User: The target is a DUF1652 domain-containing protein.

Target sequence: MDTLTKAEIETALSARLPKCAVKCALNPDGSLSVTVTAHGMDQFTIANINRAHYHGVSGINRLVREIREEMVIARQSFWLSSVG

Starting nanobody: QVQLVESGGGVVQPGRSLRLSCAASIFISSNSIMGWYRQAPGKQRELVASIDIDDGSINYADSVKGRFTISRDNSKNTMYLQMNSLKPEDTAVYYCAKITRFPDSITYYWGQGTQVTVSS

This is the structural model for those sequences.
């Protein structure tokens, strides 16, 4: 994804996260921010993503895994608060 | 289900006060910062005030120092922003946020926002 446009990154992430709304921003320093809206949880932003660590299709897939992991963590935190 | 819920926004005249509340239904773990951000139309979302959950350090944007006070209650699941001496430039949607730093990124969790409008 290090050579993709903002729109291309959004399309690639959205295709792999079909139940989510995904918005991207390219910051002036070249870093990426990804904002995710998913049913049943608060909107979240992963900011300051270093694009040099995310190459090509494998970079997109890595970022998708990290987004999914974040959603799991957020839902677990909600469960603990509700029980406690 | 929404885990950060803001309340207390409204329309007020310059010089008046508002108090914002953020009810958190999630566990606020160590390595977290809680904060208030605001976004005016056509502008980027900006930090207003934050509190580090671990050491209690508080930061304010220069534009609000001396006028706004961030605090939290004894349960540590509700955060407040006392906004005094409000100005028209404070007009924005105010968001409660949970911020978690990781080695390669920063993750922000956002509430839905509460509108604050300061006009005569």
């Amino acid at each position: 994804m290090d050579t993709l446009t903002k729109a291309e990154i959004e399309t690639a992430l959205s295709a792999r996260l079909p139940k989510c709304a995904v918005k991207c921003a390219l910051n002036p320093d070249g870093s990426l921010s990804v904002t995710v809206t998913a049913h049943g949880m608060d909107q979240f932003t992963i900011a300051n993503i270093n694009r040099a660590h995310y190459h090509g299709v494998s970079g997109i897939n890595r970022l998708v895994r990290e987004i999914r992991e974040e959603m799991v963590i957020a839902r677990q935190s909600f469960w603990l608060s509700s029980v406690g | 289900q929404v885990q950060l819920v803001e309340s207390g926004g409204g329309v007020v005249q310059p010089g008046r006060s508002l108090r914002l509340s953020c009810a958190a239904s999630i566990f606020i773990s160590s390595n977290s910062i809680m904060g208030w951000y605001r976004q005016a139309p056509g502008k980027q979302r900006e930090l207003v005030a934050s509190i580090d959950i671990d050491d209690g350090s508080i930061n304010y944007a220069d534009s609000v120092k001396g006028r706004f006070t961030i605090s939290r209650d004894n349960s540590k699941n509700t955060m407040y922003l006392q906004m005094n001496s409000l100005k028209p430039e404070d007009t924005a949607v105010y968001y409660c946020a949970k911020i978690t730093r990781f080695p390669d990124s920063i993750t922000y969790y956002w509430g839905q926002g509460t509108q604050v409008t300061v006009s005569s």

Every structure and binding outcome here is a prediction, with nothing measured.

Round one makes I26G, D104G and Y108A. Binder Ile26 and Asp104 only graze the target, while Tyr108 pairs backbones with target Thr45 and rests against Thr45 and Ala47. What happens?

Advisor: Predicted affinity holds about level, so the start remains the working design. In a different pose, Gly26 has no stable contact, Gly104 pairs backbones with target Gln43, and Ala108 does so with Thr45 and Ala47 while touching Phe44. The new hydrogen bonds may offset the lost ring.

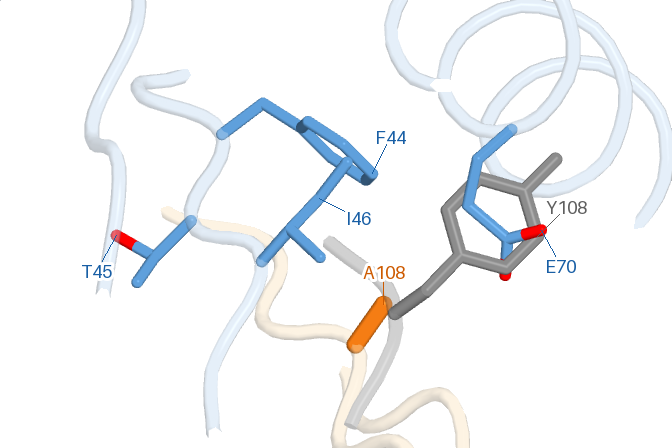
Y108A near target Phe44 and Thr45, with the old binder overlaid on the new pose, the old side chain gray, the new orange and target residues blue. Only one of the repeated predictions is pictured each time, with dashes for its possible hydrogen bonds; the text follows the consensus of the predictions, so the two can differ.

User: What about F27Y, I106V and Y109R? Binder Phe27 skims target Ser77 and Ser81, Ile106 pairs backbones with Ala47, and Tyr109 lies against Phe44, Glu70 and Ala74, hydrogen-bonding to Glu70.

Advisor: Predicted affinity rises, and all three changes carry forward. Tyr27 has no lasting contact, and Val106 keeps the backbone bond. Arg109 leans on target Asp42, bonds to Glu70's backbone and forms a salt bridge with its side chain. A positive charge plausibly suits this acidic patch, though no change is isolated here.

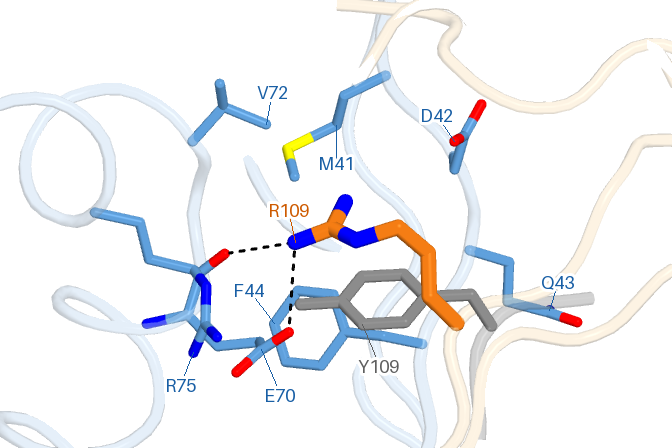
Y109R beside target Asp42, Phe44 and Glu70.

User: And V106I, Y108A and R109Y? These binder positions currently contact target Ala47, Thr45 and the acidic patch.

Advisor: The combination is predicted to be strongly deleterious and is dropped. No reliable pose emerges, so the loss of the salt bridge and Tyr108's ring is only a possible cause.

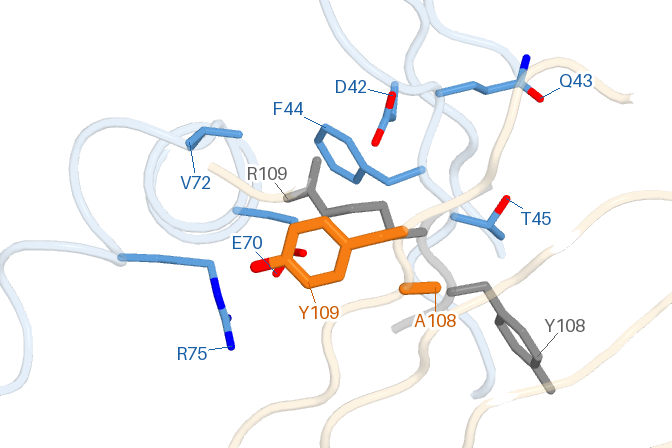
R109Y and Y108A overlaid on the earlier pose, near target Asp42, Thr45 and Glu70.

User: What does R109Y do alone, replacing the arginine at target Asp42 and Glu70?

Advisor: Predicted affinity falls sharply, so Arg109 stays. Tyrosine regains target Phe44, Ala74 and its hydrogen bond to Glu70, but cannot form a salt bridge. In this background, charge pairing seems worth more than ring packing.

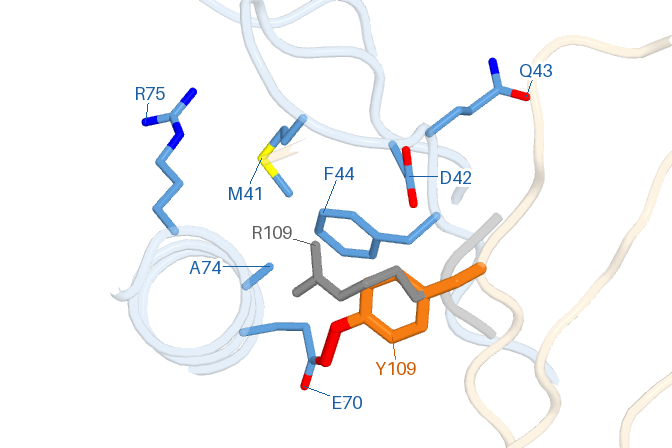
R109Y among target Asp42, Phe44, Glu70 and Ala74.

User: Next come V106A, T107S and R109L. Binder Val106 bonds to target Ala47, while Thr107 and Arg109 both meet Glu70.

Advisor: There is a large fall in predicted affinity, and the working design stands. The pose is too uncertain to read, but trimming two side chains and removing a charge may leave the binder's CDR3 loop poorly anchored.

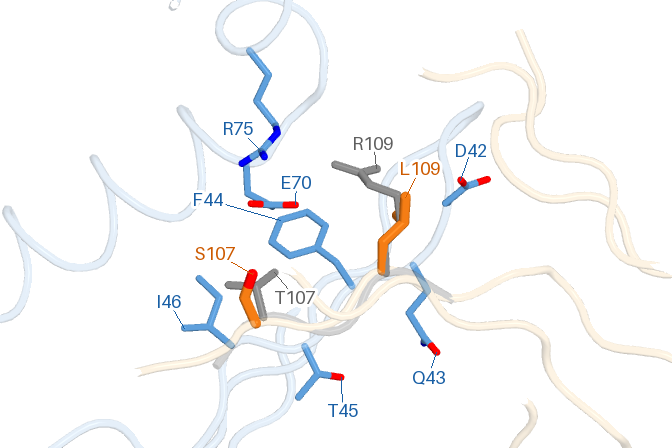
R109L and T107S placed on the earlier pose, near target Phe44, Ile46 and Glu70.

User: How about V106L with R109Y, again at the contacts with target Ala47 and the acidic patch?

Advisor: This pair is predicted to be beneficial and enters the working design. Leu106 keeps the backbone bond, and Tyr109 returns to target Phe44, Glu70 and Ala74. The pose shifts: binder Phe102 gains target Ile46, Gln3 gains Phe78 and Ser25 bonds to Ser81, while Tyr108 stops packing against Thr45.

Only Leu106 separates this variant from round four's, so leucine makes the difference, perhaps by seating the loop better against the target's hydrophobic residues.

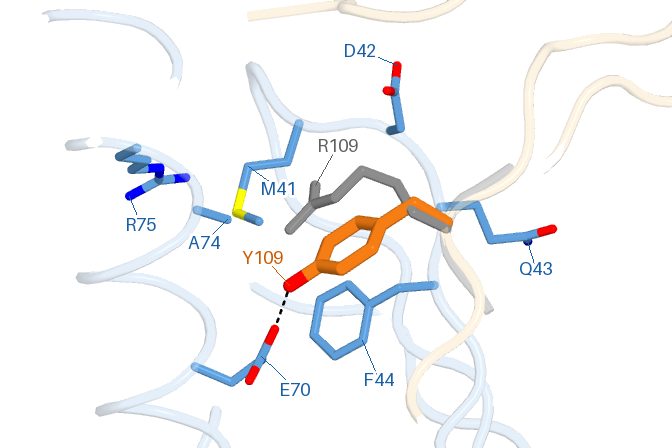
R109Y with target Asp42, Phe44, Glu70 and Ala74.

User: What about S105F? Binder Ser105 hydrogen-bonds to the backbone of target Ala47.

Advisor: Predicted affinity falls steeply, so serine stays. Phe105 reaches target Ile46 and Ile49, but the hydrogen bond goes, and binder Phe102 loses Ile46, Leu63 and Glu66. The new ring appears to displace a more useful one.

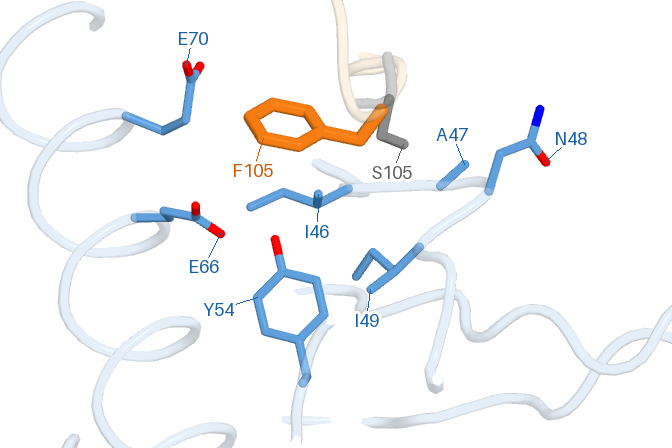
S105F near target Ile46, Ala47 and Ile49.

User: And I26G, I53G and S57Y? Binder Ile26 now rests on target Phe78, while Ile53 and Ser57, in CDR2, have no stable target contact.

Advisor: Together they are predicted to be highly deleterious, and none is kept. There is no trustworthy pose to explain why, though two new glycines could loosen the binder's loops.

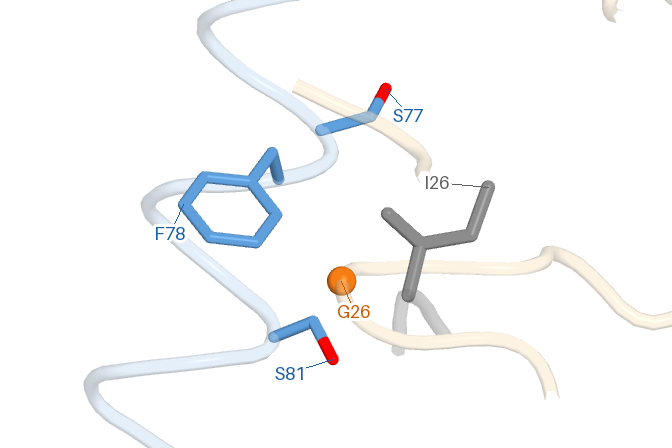
I26G superimposed on the earlier pose, beside target Ser77, Phe78 and Ser81.

User: Suppose I26G comes with F102D and L106I? Binder Ile26 touches target Phe78, Leu106 bonds to Ala47, and Phe102 nestles among Ile46, Leu63, Glu66, Ile67 and Glu70.

Advisor: Predicted affinity falls far below that of the working design, which stays. The binder cannot be placed reliably. Aspartate would probably suit that oily, glutamate-edged site poorly, but its effect is not isolated.

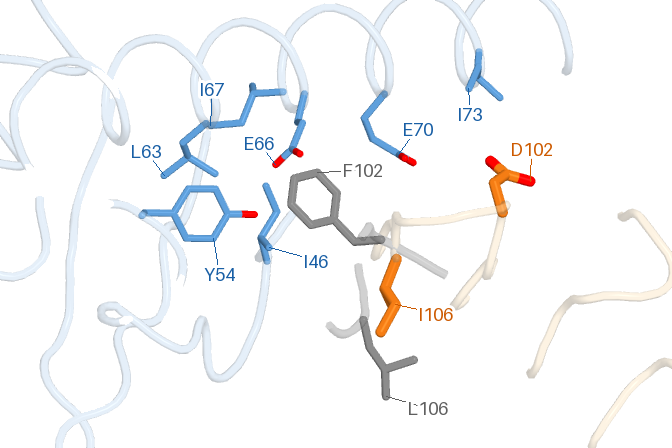
L106I and F102D on the earlier pose, near target Ile46, Leu63 and Glu66.

User: What if I26G and F102D come with Y108A instead? Besides the same two contact sites, this alters binder Tyr108, which bonds to target Thr45 and covers Ala47.

Advisor: This set is also rejected, with a large predicted loss and no dependable pose. Ile26 and Tyr108 were replaceable in round one, which casts suspicion on F102D, although that background and pose differed.

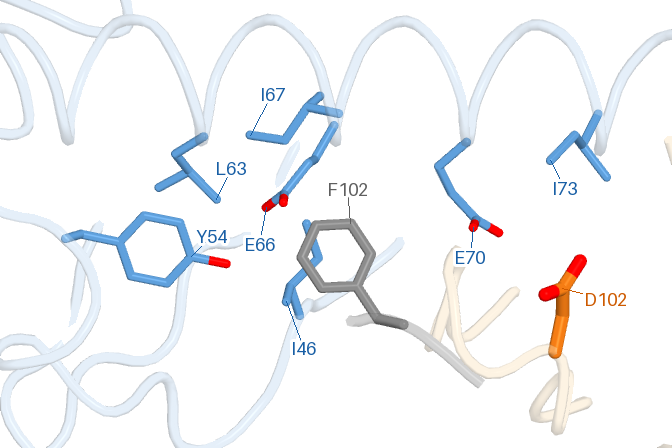
F102D overlaid on the earlier pose, among target Ile46, Leu63, Glu66 and Ile67.

User: Next are I26G, Y27F and D104N. Binder Ile26 meets target Phe78, Tyr27 brushes Ser81, and Asp104 lightly touches His53 and Arg62.

Advisor: Predicted affinity falls heavily, so nothing carries forward. The new contacts cannot be established. Losing Ile26's packing, or the negative charge near target Arg62, might contribute.

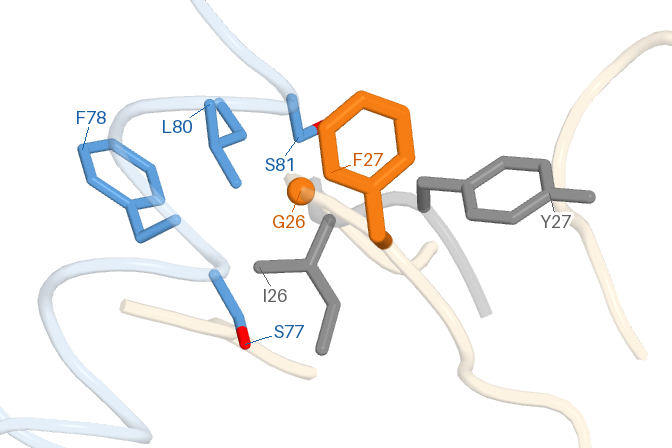
Y27F and I26G set on the earlier pose, near target Phe78 and Ser81.

User: What does I26V alone do to that contact with target Phe78?

Advisor: It is predicted to be neutral, and Ile26 remains. Valine sits against target Ser77 and Phe78, suggesting that a smaller branched hydrophobic residue can do the same job.

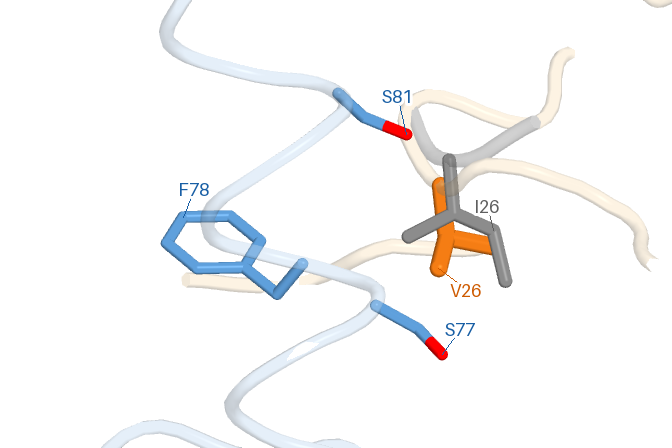
I26V beside target Ser77, Phe78 and Ser81.

User: How about I26N, F102Y and P103Y? Binder Ile26 contacts target Phe78, Phe102 occupies the site around Ile46, and Pro103 leans on Glu66.

Advisor: The trio is predicted to be severely deleterious and is set aside. No credible pose is available. Added polarity at hydrophobic contacts could be responsible, as could losing proline's rigidity.

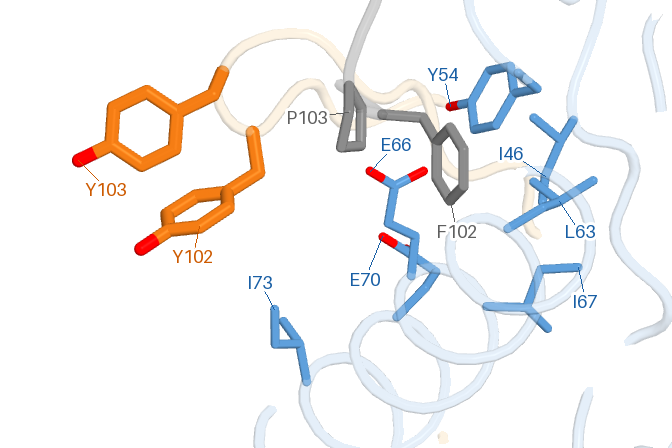
F102Y and P103Y mapped onto the earlier pose, near target Ile46, Leu63 and Glu66.

User: And Y109F? Binder Tyr109 lies against target Phe44, Glu70 and Ala74, with a hydrogen bond to Glu70.

Advisor: Predicted affinity is essentially unchanged, so tyrosine stays. Phenylalanine keeps the packing without the hydrogen bond, suggesting that the hydroxyl adds little. Elsewhere, binder Ile26 gains target Ser77 and binder Gln3 loses Phe78.

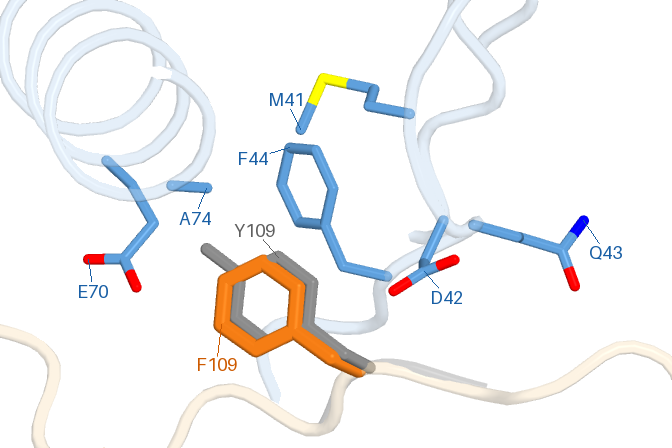
Y109F against target Phe44, Glu70 and Ala74.

User: What about R101F, S105R and Y108V? Binder Arg101 grazes target Glu70, Ser105 bonds to Ala47, and Tyr108 contacts Thr45 and Ala47.

Advisor: A steep fall in predicted affinity leaves the working design as it is. With the pose uncertain, contacts offer no explanation, though a bulky residue at 105 may again crowd the loop.

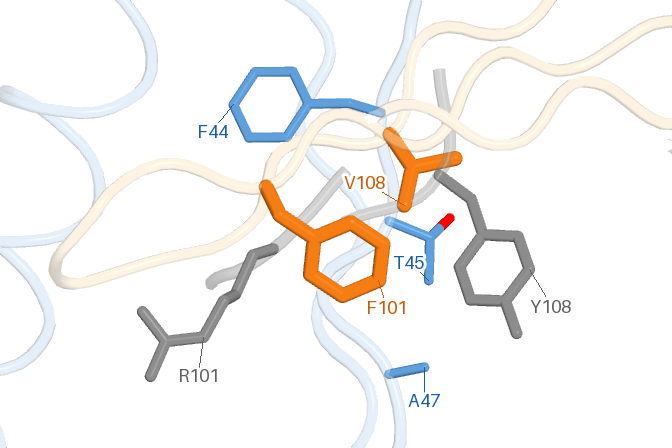
R101F and Y108V laid over the earlier pose, near target Phe44, Thr45 and Ala47.

User: What does T107I do? Binder Thr107 sits against target Phe44 and Glu70.

Advisor: Predicted affinity rises, and Ile107 joins the working design. It keeps both contacts and adds target Ile46, although binder Gln3 loses Phe78 and Tyr109 loses Ala74. Replacing a hydroxyl with hydrocarbon probably matches this hydrophobic stretch of the target's strand better.

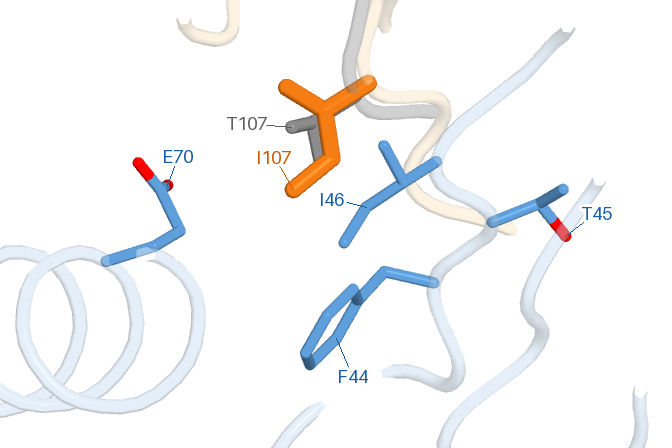
T107I near target Phe44, Ile46 and Glu70.

User: Which design comes out best overall?

Advisor: The one carrying F27Y, I106L and T107I, with Tyr109 as at the start. Its predicted affinity is far above the starting design's, and its interface is modelled with confidence.

Final sequence: QVQLVESGGGVVQPGRSLRLSCAASIYISSNSIMGWYRQAPGKQRELVASIDIDDGSINYADSVKGRFTISRDNSKNTMYLQMNSLKPEDTAVYYCAKITRFPDSLIYYWGQGTQVTVSS

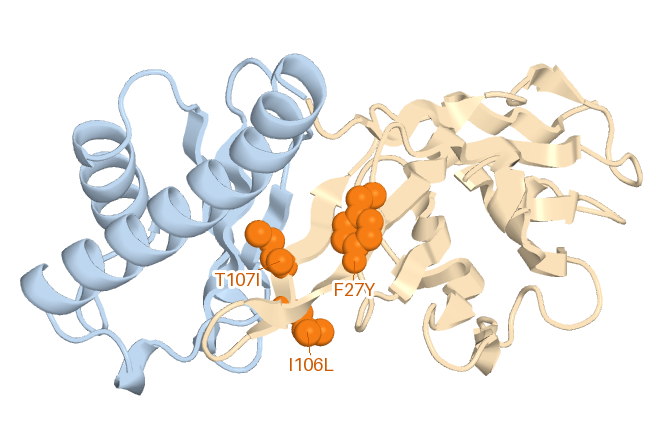
The whole final complex, with the target pale blue, the binder pale orange and side chains that differ from the start as orange spheres.

User: What does this target want from a binder?

Advisor: The predictions favor backbone pairing of binder residues 106, 108 and 110 with target Ala47, Thr45 and Gln43, supported by hydrophobic packing. Binder Phe102 fits among target Ile46, Leu63 and Ile67, Ile107 covers Phe44 and Ile46, and Trp110 also meets Phe44. At binder position 109, tyrosine or phenylalanine serves alongside Leu106, whereas arginine beats tyrosine alongside Val106. At the edges, isoleucine or valine at binder position 26 covers target Phe78, and binder Asp104 forms a salt bridge with target Arg62 in the final model.

The predictions disfavor bulk at binder position 105. They also argue against aspartate at 102 and against stripping several contacting side chains at once, though that evidence comes only from combined changes.